User: The target is an ABM domain-containing protein, and the binder is a nanobody.

Target sequence: MPYIIATNTYPSHKQNEVIKKYLELIPKYPTDESTGEVVAQPVAFTNKGFKVLSIWEVKEGKFEEAFRRINTYFYEFKDIEGYEADIRVLSTFPEAISIAGIPSPE

Starting nanobody: QVQLQESGGGLVQAGGSLRLSCTYSGQTAFVDRLGWFRQAPGKERETVATISRYSDSTQYADAVKGRFTISRDNAKDTVYLEMNSLKPEDTAVYYCASRNYFAGRHEYDNWGQGTQVTVSS

Co-folded model of the target and the binder:
């Protein structure tokens, strides 16, 4: 099972607008344990603003559903100038080894 | 900063029932999940049941499935635990806790003071 990882960035002066959007979206996109769970959401303060890294661990057989939901969620931010979301799929370390021709150590 | 207050604990005979209530207040805008946890003397705190604030998602520990029911009333910012067919093994301090929307899988950050449930044989 891969990870889905979102990197979200926005200027610090847009913080209130972004927080308002988060509050608006909570009832519309409640946390859904049926497709996976959030591992962590660390935040960096940078000279350009805020950077949030969100890491989802997806349940077996639920990747397409989770990926669509995550993309739909971040599209809701389309009207906030300077807000960027970069969503990527990363392999687990055992899966990467298995692809490279080395059996998983488990 | 979320404040949680439990009520409804007490002494009950085995086979009996209790209903716990937890009202949460304060900076609740990001709360997305509520839960009941318990700790018996000399044991680690354990999950009893959790419920999403906004969906029908619930989770139960195996030991309480079919006997306990978690529910919520969002108009009153209150979560309930209906405990039926109580056993002496259910004796513990029961805590209410909340999780914020952005928290990781382990992050119930706000906790009540707890309410004692004692089940006599």
């Amino acid at each position: 099972m891969p990870y889905i990882i979102a990197t979200n960035t926005y200027p610090s002066h847009k913080q209130n607008e972004v927080i308002k959007k988060y509050l608006e979206l909570i009832p519309k996109y409640p946390t859904d344990e049926s497709t996976g769970e959030v591992v962590a959401q660390p935040v960096a303060f940078t000279n350009k603003g805020f950077k949030v890294l969100s890491i989802w661990e997806v349940k077996e057989g639920k990747f397409e559903e989770a990926f669509r939901r995550i993309n739909t969620y971040f599209y809701e931010f389309k009207d906030i100038e300077g807000y960027e979301a970069d969503i990527r799929v990363l392999s687990t370390f055992p899966e990467a080894i298995s692809i490279a021709g080395i059996p998983s150590p488990e | 900063q979320v404040q949680l207050q439990e009520s409804g604990g007490g002494l009950v005979q085995a086979g009996g029932s209790l209903r716990l209530s937890c009202t949460y207040s304060g900076q609740t805008a990001f709360v997305d999940r509520l839960g009941w946890f318990r700790q018996a003397p000399g044991k680690e705190r354990e999950t009893v049941a959790t419920i999403s604030r906004y969906s029908d998602s619930t989770q139960y520990a195996d030991a309480v499935k079919g006997r306990f029911t978690i529910s919520r009333d969002n108009a009153k910012d209150t979560v309930y635990l209906e405990m039926n067919s109580l056993k002496p093994e259910d004796t513990a301090v029961y805590y209410c806790a909340s999780r914020n929307y952005f928290a990781g899988r382990h992050e119930y950050d706000n906790w009540g003071q707890g309410t004692q449930v004692t089940v006599s044989s």

What does the site look like?

Reply: All structures and binding outcomes here are computed, reflecting a prediction model's judgment of the interface rather than measurement. Numbering is sequential along each chain, not an antibody scheme.

The target offers a hydrophobic helix face (Y22, L23, I26, P27), a loop from Y29 to E33, and strands carrying E37, V38, Q41 and E57. The nanobody's CDR1 and CDR2 meet the helix and loop, while CDR3 also reaches the strands.

User: Does Y54->K make the nanobody bind more tightly?

Reply: No, it is predicted to bind far less tightly. In CDR2, Y54 lies against target I26, P27 and P30, and the lysine variant has no reliable placement. A flexible, charged chain probably covers this nonpolar patch poorly.

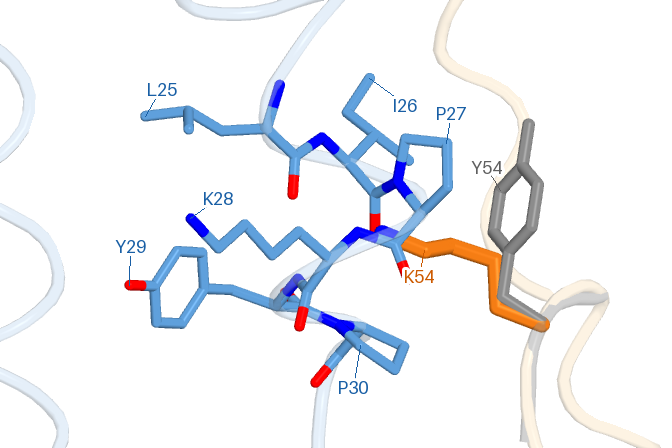
Y54->K overlaid on the earlier pose near target I26, P27 and P30, with the old side chain gray, the new one orange and target residues blue. The close-ups each come from a single predicted structure, whose polar contacts are dashed; the description keeps to bonds found in a majority of the models.

User: Would S52->T with S57->L be a gain or a loss?

Reply: Neither, by prediction, so the start remains the running best. Binder S52 only grazes target P30, and binder S57 has no stable partner. The new threonine rests on target T31, and the leucine on target T31, D32 and E33. Other contacts appear too, but binder Y54 loses target P27 and P30, and binder R105 loses its backbone hydrogen bond to target V38. The gains and losses may cancel.

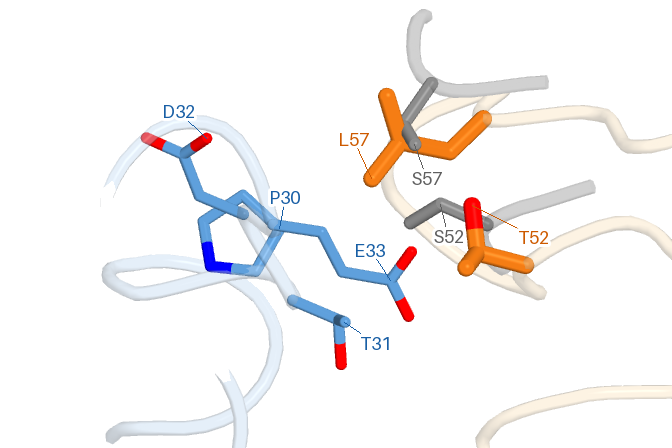
S52->T and S57->L beside target P30, T31, D32 and E33.

User: Predict what S57->V with R105->Y does to target engagement.

Reply: Probably weaker engagement. Binder S57 has no lasting contact to lose, but R105 in CDR3 forms salt bridges with target E37 and E57. The variant's pose is uncertain. Losing the positive charge is a plausible cause, though this round does not separate the changes.

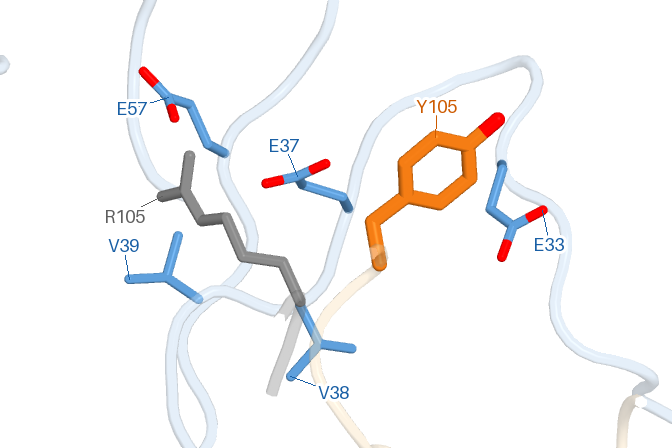
R105->Y near target E37, V38 and E57.

User: Does S55->Y with F102->Q make the binder stick better?

Reply: No, predicted binding is much worse. Binder S55 sits against target P30, while F102 in CDR3 contacts target Y22 and Q41. No dependable pose emerges afterward. Crowding at the loop, loss of aromatic packing, or both could be responsible.

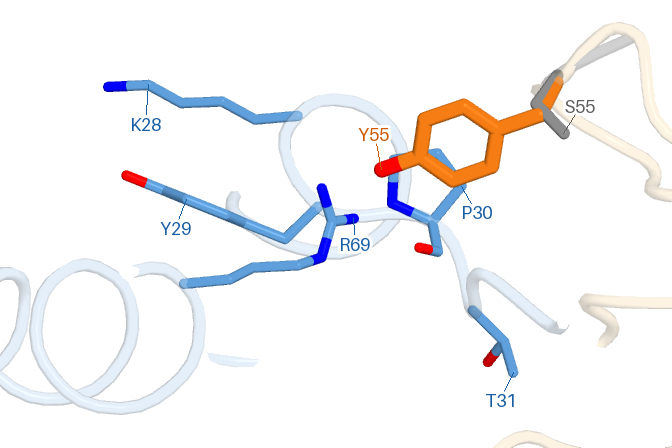
S55->Y overlaid on the earlier pose near target Y29, P30 and T31.

User: If the running best acquires Y54->R, which way does binding move?

Reply: Sharply downward, most likely. The model cannot settle on a pose without the tyrosine over target I26, P27 and P30. As with lysine, a long cationic chain seems a poor substitute for a ring against prolines.

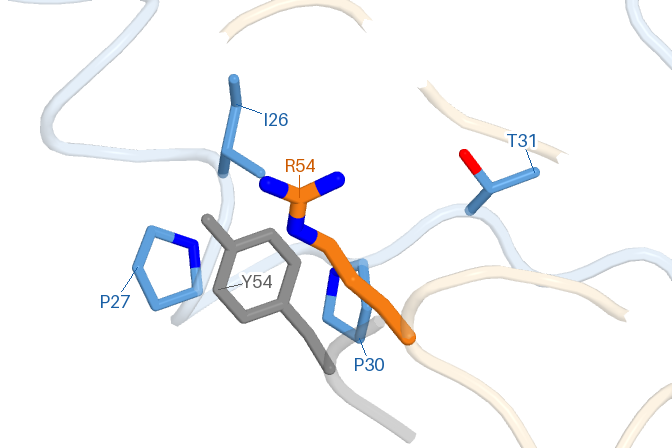
Y54->R beside target I26, P27, P30 and T31.

User: Where does the binder's D32->N land relative to the running best?

Reply: Far below it in predicted binding. D32 in CDR1 hydrogen-bonds to target T31, and the variant cannot be placed with confidence. Asparagine is similar in size but neutral, which suggests that the carboxylate, a stronger hydrogen-bond acceptor, matters here.

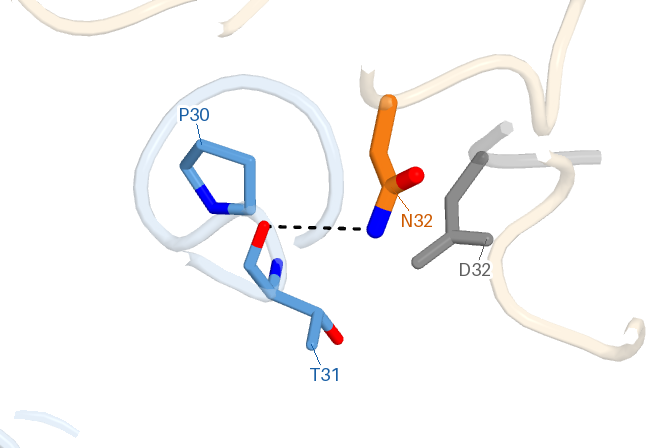
Binder D32->N beside target P30 and T31.

User: Does the variant with F30->I and Y101->L bind more tightly?

Reply: No, far less tightly in the model. F30 in CDR1 covers target L23 and I26. Y101 in CDR3 also touches target I26 and hydrogen-bonds to the backbone of target Y29. The new contacts are uncertain, but both rings are gone and leucine has no hydroxyl, so hydrophobicity alone seems insufficient for this pair.

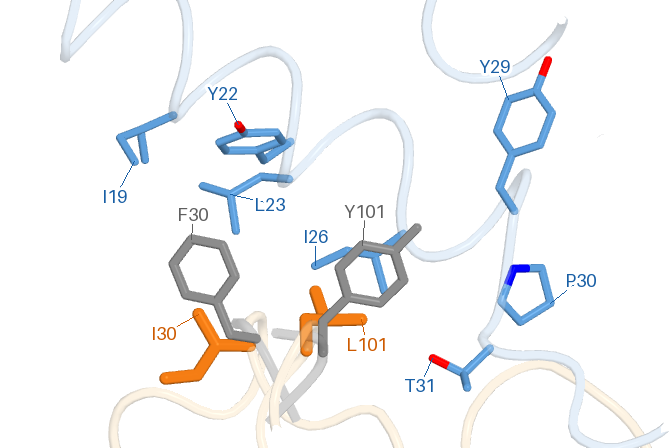
F30->I and Y101->L overlaid on the earlier pose near target L23, I26 and Y29.

User: Is R99->H with Y101->T a gain or a loss?

Reply: A large predicted loss. R99 in CDR3 forms a salt bridge with target E33, while binder Y101 spans target I26 and Y29. The variant has no trustworthy pose. Histidine is shorter and mostly neutral, and threonine lacks tyrosine's reach, so either could be to blame.

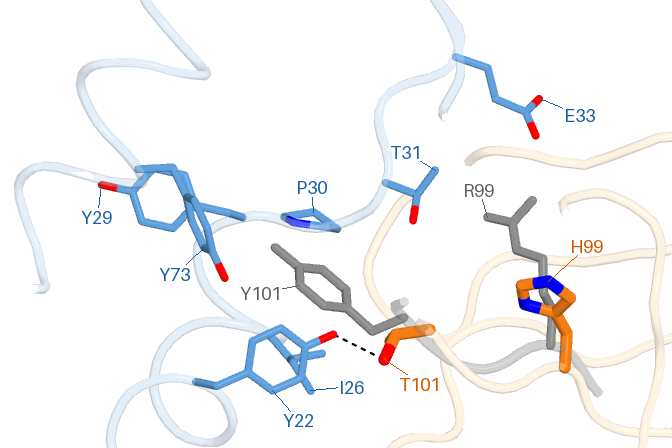
R99->H and Y101->T near target I26, Y29 and E33.

User: What consequence do you predict for A29->G?

Reply: Probably stronger engagement, and this becomes the running best. The CDR1 position only brushes target L23 and I26, both before and after, so the contacts do not explain the gain. Glycine's backbone freedom may help CDR1 settle.

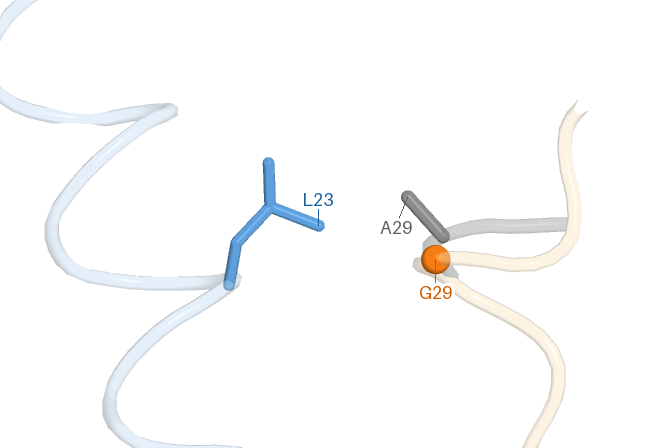
Binder A29->G beside target L23.

User: Does adding S55->T and H106->G help it stick?

Reply: Yes, predicted binding improves, and both changes carry forward. Binder T55 rests on target P30 as serine does, and CDR3 position 106 makes no consistent contact either way. Binder Y101 also gains contact with target P30. Threonine's extra methyl might improve the fit, or glycine might relax CDR3, but neither can be credited alone.

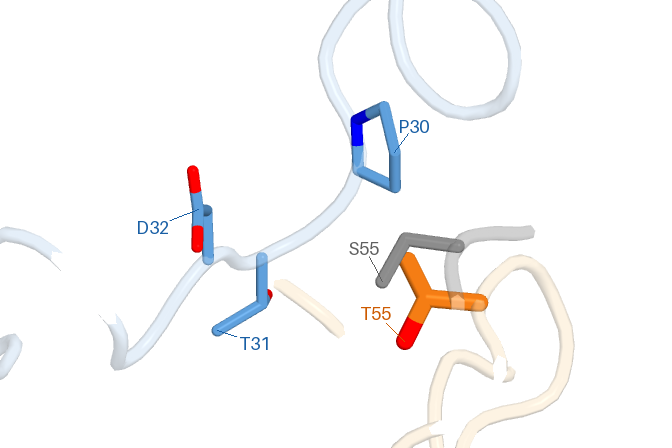
S55->T beside target P30, T31 and D32.

User: Suppose the running best takes Y54->L. Where does binding go?

Reply: Steeply downward, by prediction. Tyrosine's packing on target I26, P27 and P30 gives way to an unresolved pose. Leucine is nonpolar, so unwanted charge cannot explain every loss here. The shared problem is more likely the missing broad, flat tyrosine side chain.

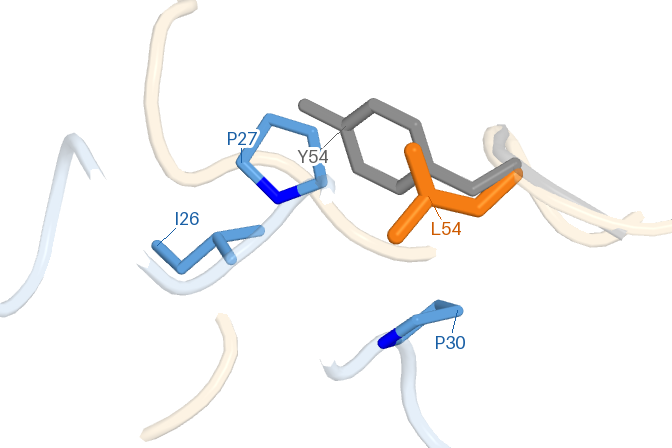
Y54->L overlaid on the earlier pose near target I26, P27 and P30.

User: Where does G29->E with F102->L land?

Reply: Far below the running best, as modelled. Binder G29 skims target L23 and I26, and binder F102 lies against target Y22 and Q41. No convincing pose remains. Glutamate brings charge near a hydrophobic patch and leucine removes a ring, and either might hurt.

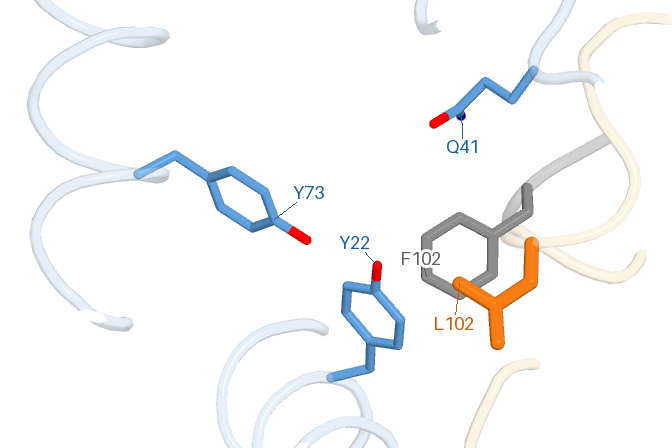
F102->L overlaid on the earlier pose near target Y22, Q41 and Y73.

User: Does R99->L with F102->L bind more tightly?

Reply: No, it is expected to bind much less tightly. Leucine cannot reproduce binder R99's salt bridge to target E33, and may fit target Y22 and Q41 less well than binder F102. With paired changes and no reliable pose, their shares are unknown.

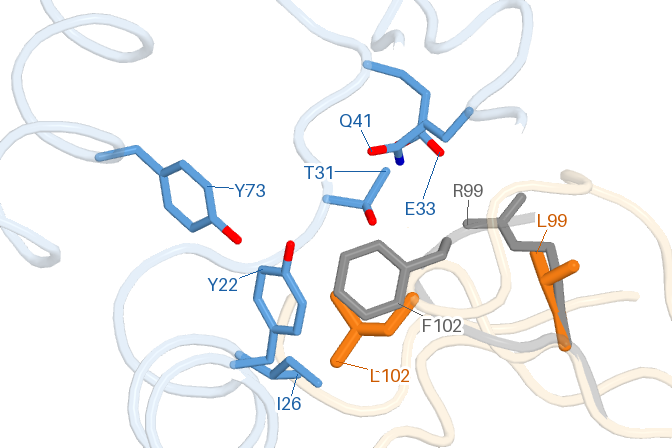
R99->L and F102->L overlaid on the earlier pose near target Y22, E33 and Q41.

User: Would Y101->W with R105->S be a gain or a loss?

Reply: A heavy computed loss. Binder Y101 contacts target I26, P30 and the Y29 backbone, while binder R105 pairs with target E37 and E57. The variant's placement is unclear. Tryptophan is bulkier and lacks the hydroxyl, and serine cannot form salt bridges, so both are suspects.

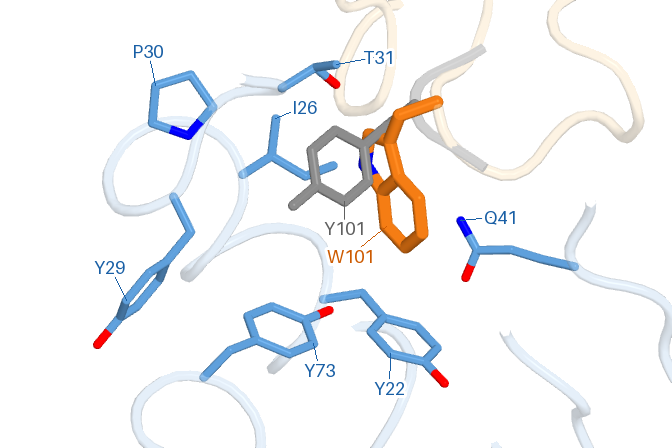
Y101->W overlaid on the earlier pose near target I26, Y29 and P30.

User: Predict the effect of D32->N with F102->L in the binder.

Reply: Probably much weaker engagement. The original residues hydrogen-bond to target T31 and press against target Y22 and Q41, respectively, and the variant finds no clear pose. D32->N is already very damaging alone in the predictions, so this round says little about leucine.

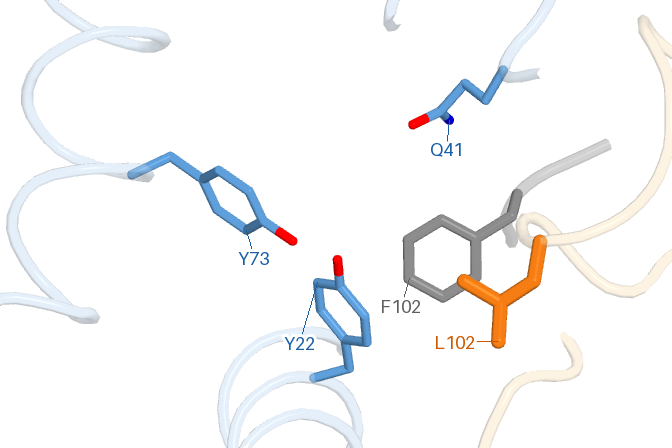
F102->L superimposed on the earlier pose beside target Y22, Q41 and Y73.

User: Does Y54->R make the current running best stick better?

Reply: No, predicted binding again becomes far worse. Nothing dependable replaces the tyrosine's contacts with target I26, P27 and P30. The retained changes apparently do not make that ring dispensable.

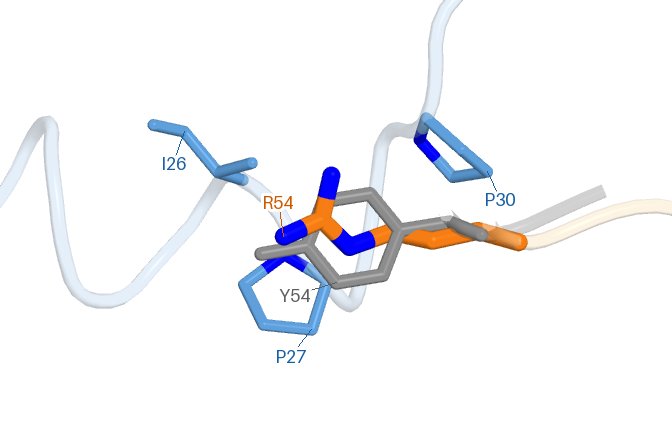
Y54->R beside target I26, P27 and P30.

User: If the binder acquires D32->E and G104->P, which way does binding move?

Reply: Upward, most likely, and both changes are kept. Binder E32 preserves the hydrogen bond to target T31, adds one to its backbone and packs against it. Glutamate keeps the charge that asparagine lacks and reaches farther than aspartate. Position 104 only grazes target V38 and V39 before and after, though proline may stiffen CDR3.

Elsewhere, binder F30, Y101 and F102 gain contacts with target Y22, Y73 and W56, respectively, while binder Y54 loses target P30. Either change could drive the improvement.

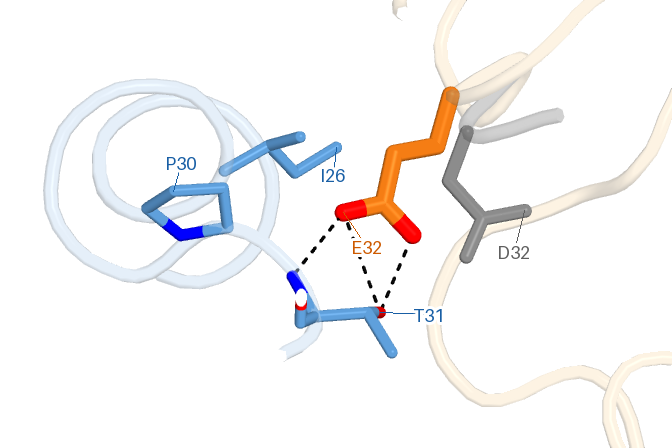
Binder D32->E near target I26, P30 and T31.

User: Which design is best overall?

Reply: The one carrying A29->G, D32->E, S55->T, G104->P and H106->G. Its predicted binding is far better than the start's, with moderate confidence in the modelled interface.

Final sequence: QVQLQESGGGLVQAGGSLRLSCTYSGQTGFVERLGWFRQAPGKERETVATISRYTDSTQYADAVKGRFTISRDNAKDTVYLEMNSLKPEDTAVYYCASRNYFAPRGEYDNWGQGTQVTVSS

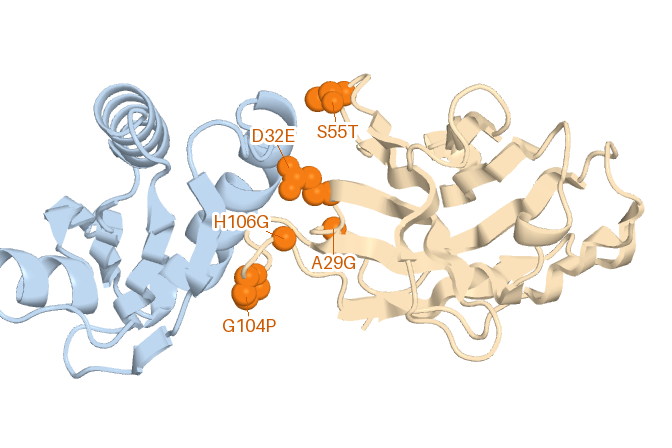
The final complex, with the target pale blue, the binder pale orange and side chains that differ from the start as orange spheres.

User: What does this target want from a binder?

Reply: The predictions favor aromatic rings over its hydrophobic surface. Binder F30 covers target I19, Y22, L23 and I26, and binder Y54 covers target I26 and P27. Binder Y101 meets target I26, Y29 and Y73 and bonds to the loop backbone, while binder F102 meets target V38, Q41, W56 and Y73. The evidence is firmest for Y54, the only one of these changed alone.

Around those rings, they favor arginines at binder 99, facing target E33, and binder 105, facing target E37 and E57, although both are changed only in pairs. They also favor a carboxylate at binder 32 for target T31, glycine at binder 29, and a small residue such as threonine at binder 55.

They argue against trading the rings for aliphatic or polar side chains, neutralizing those charges, or adding peripheral contacts at the expense of existing ones.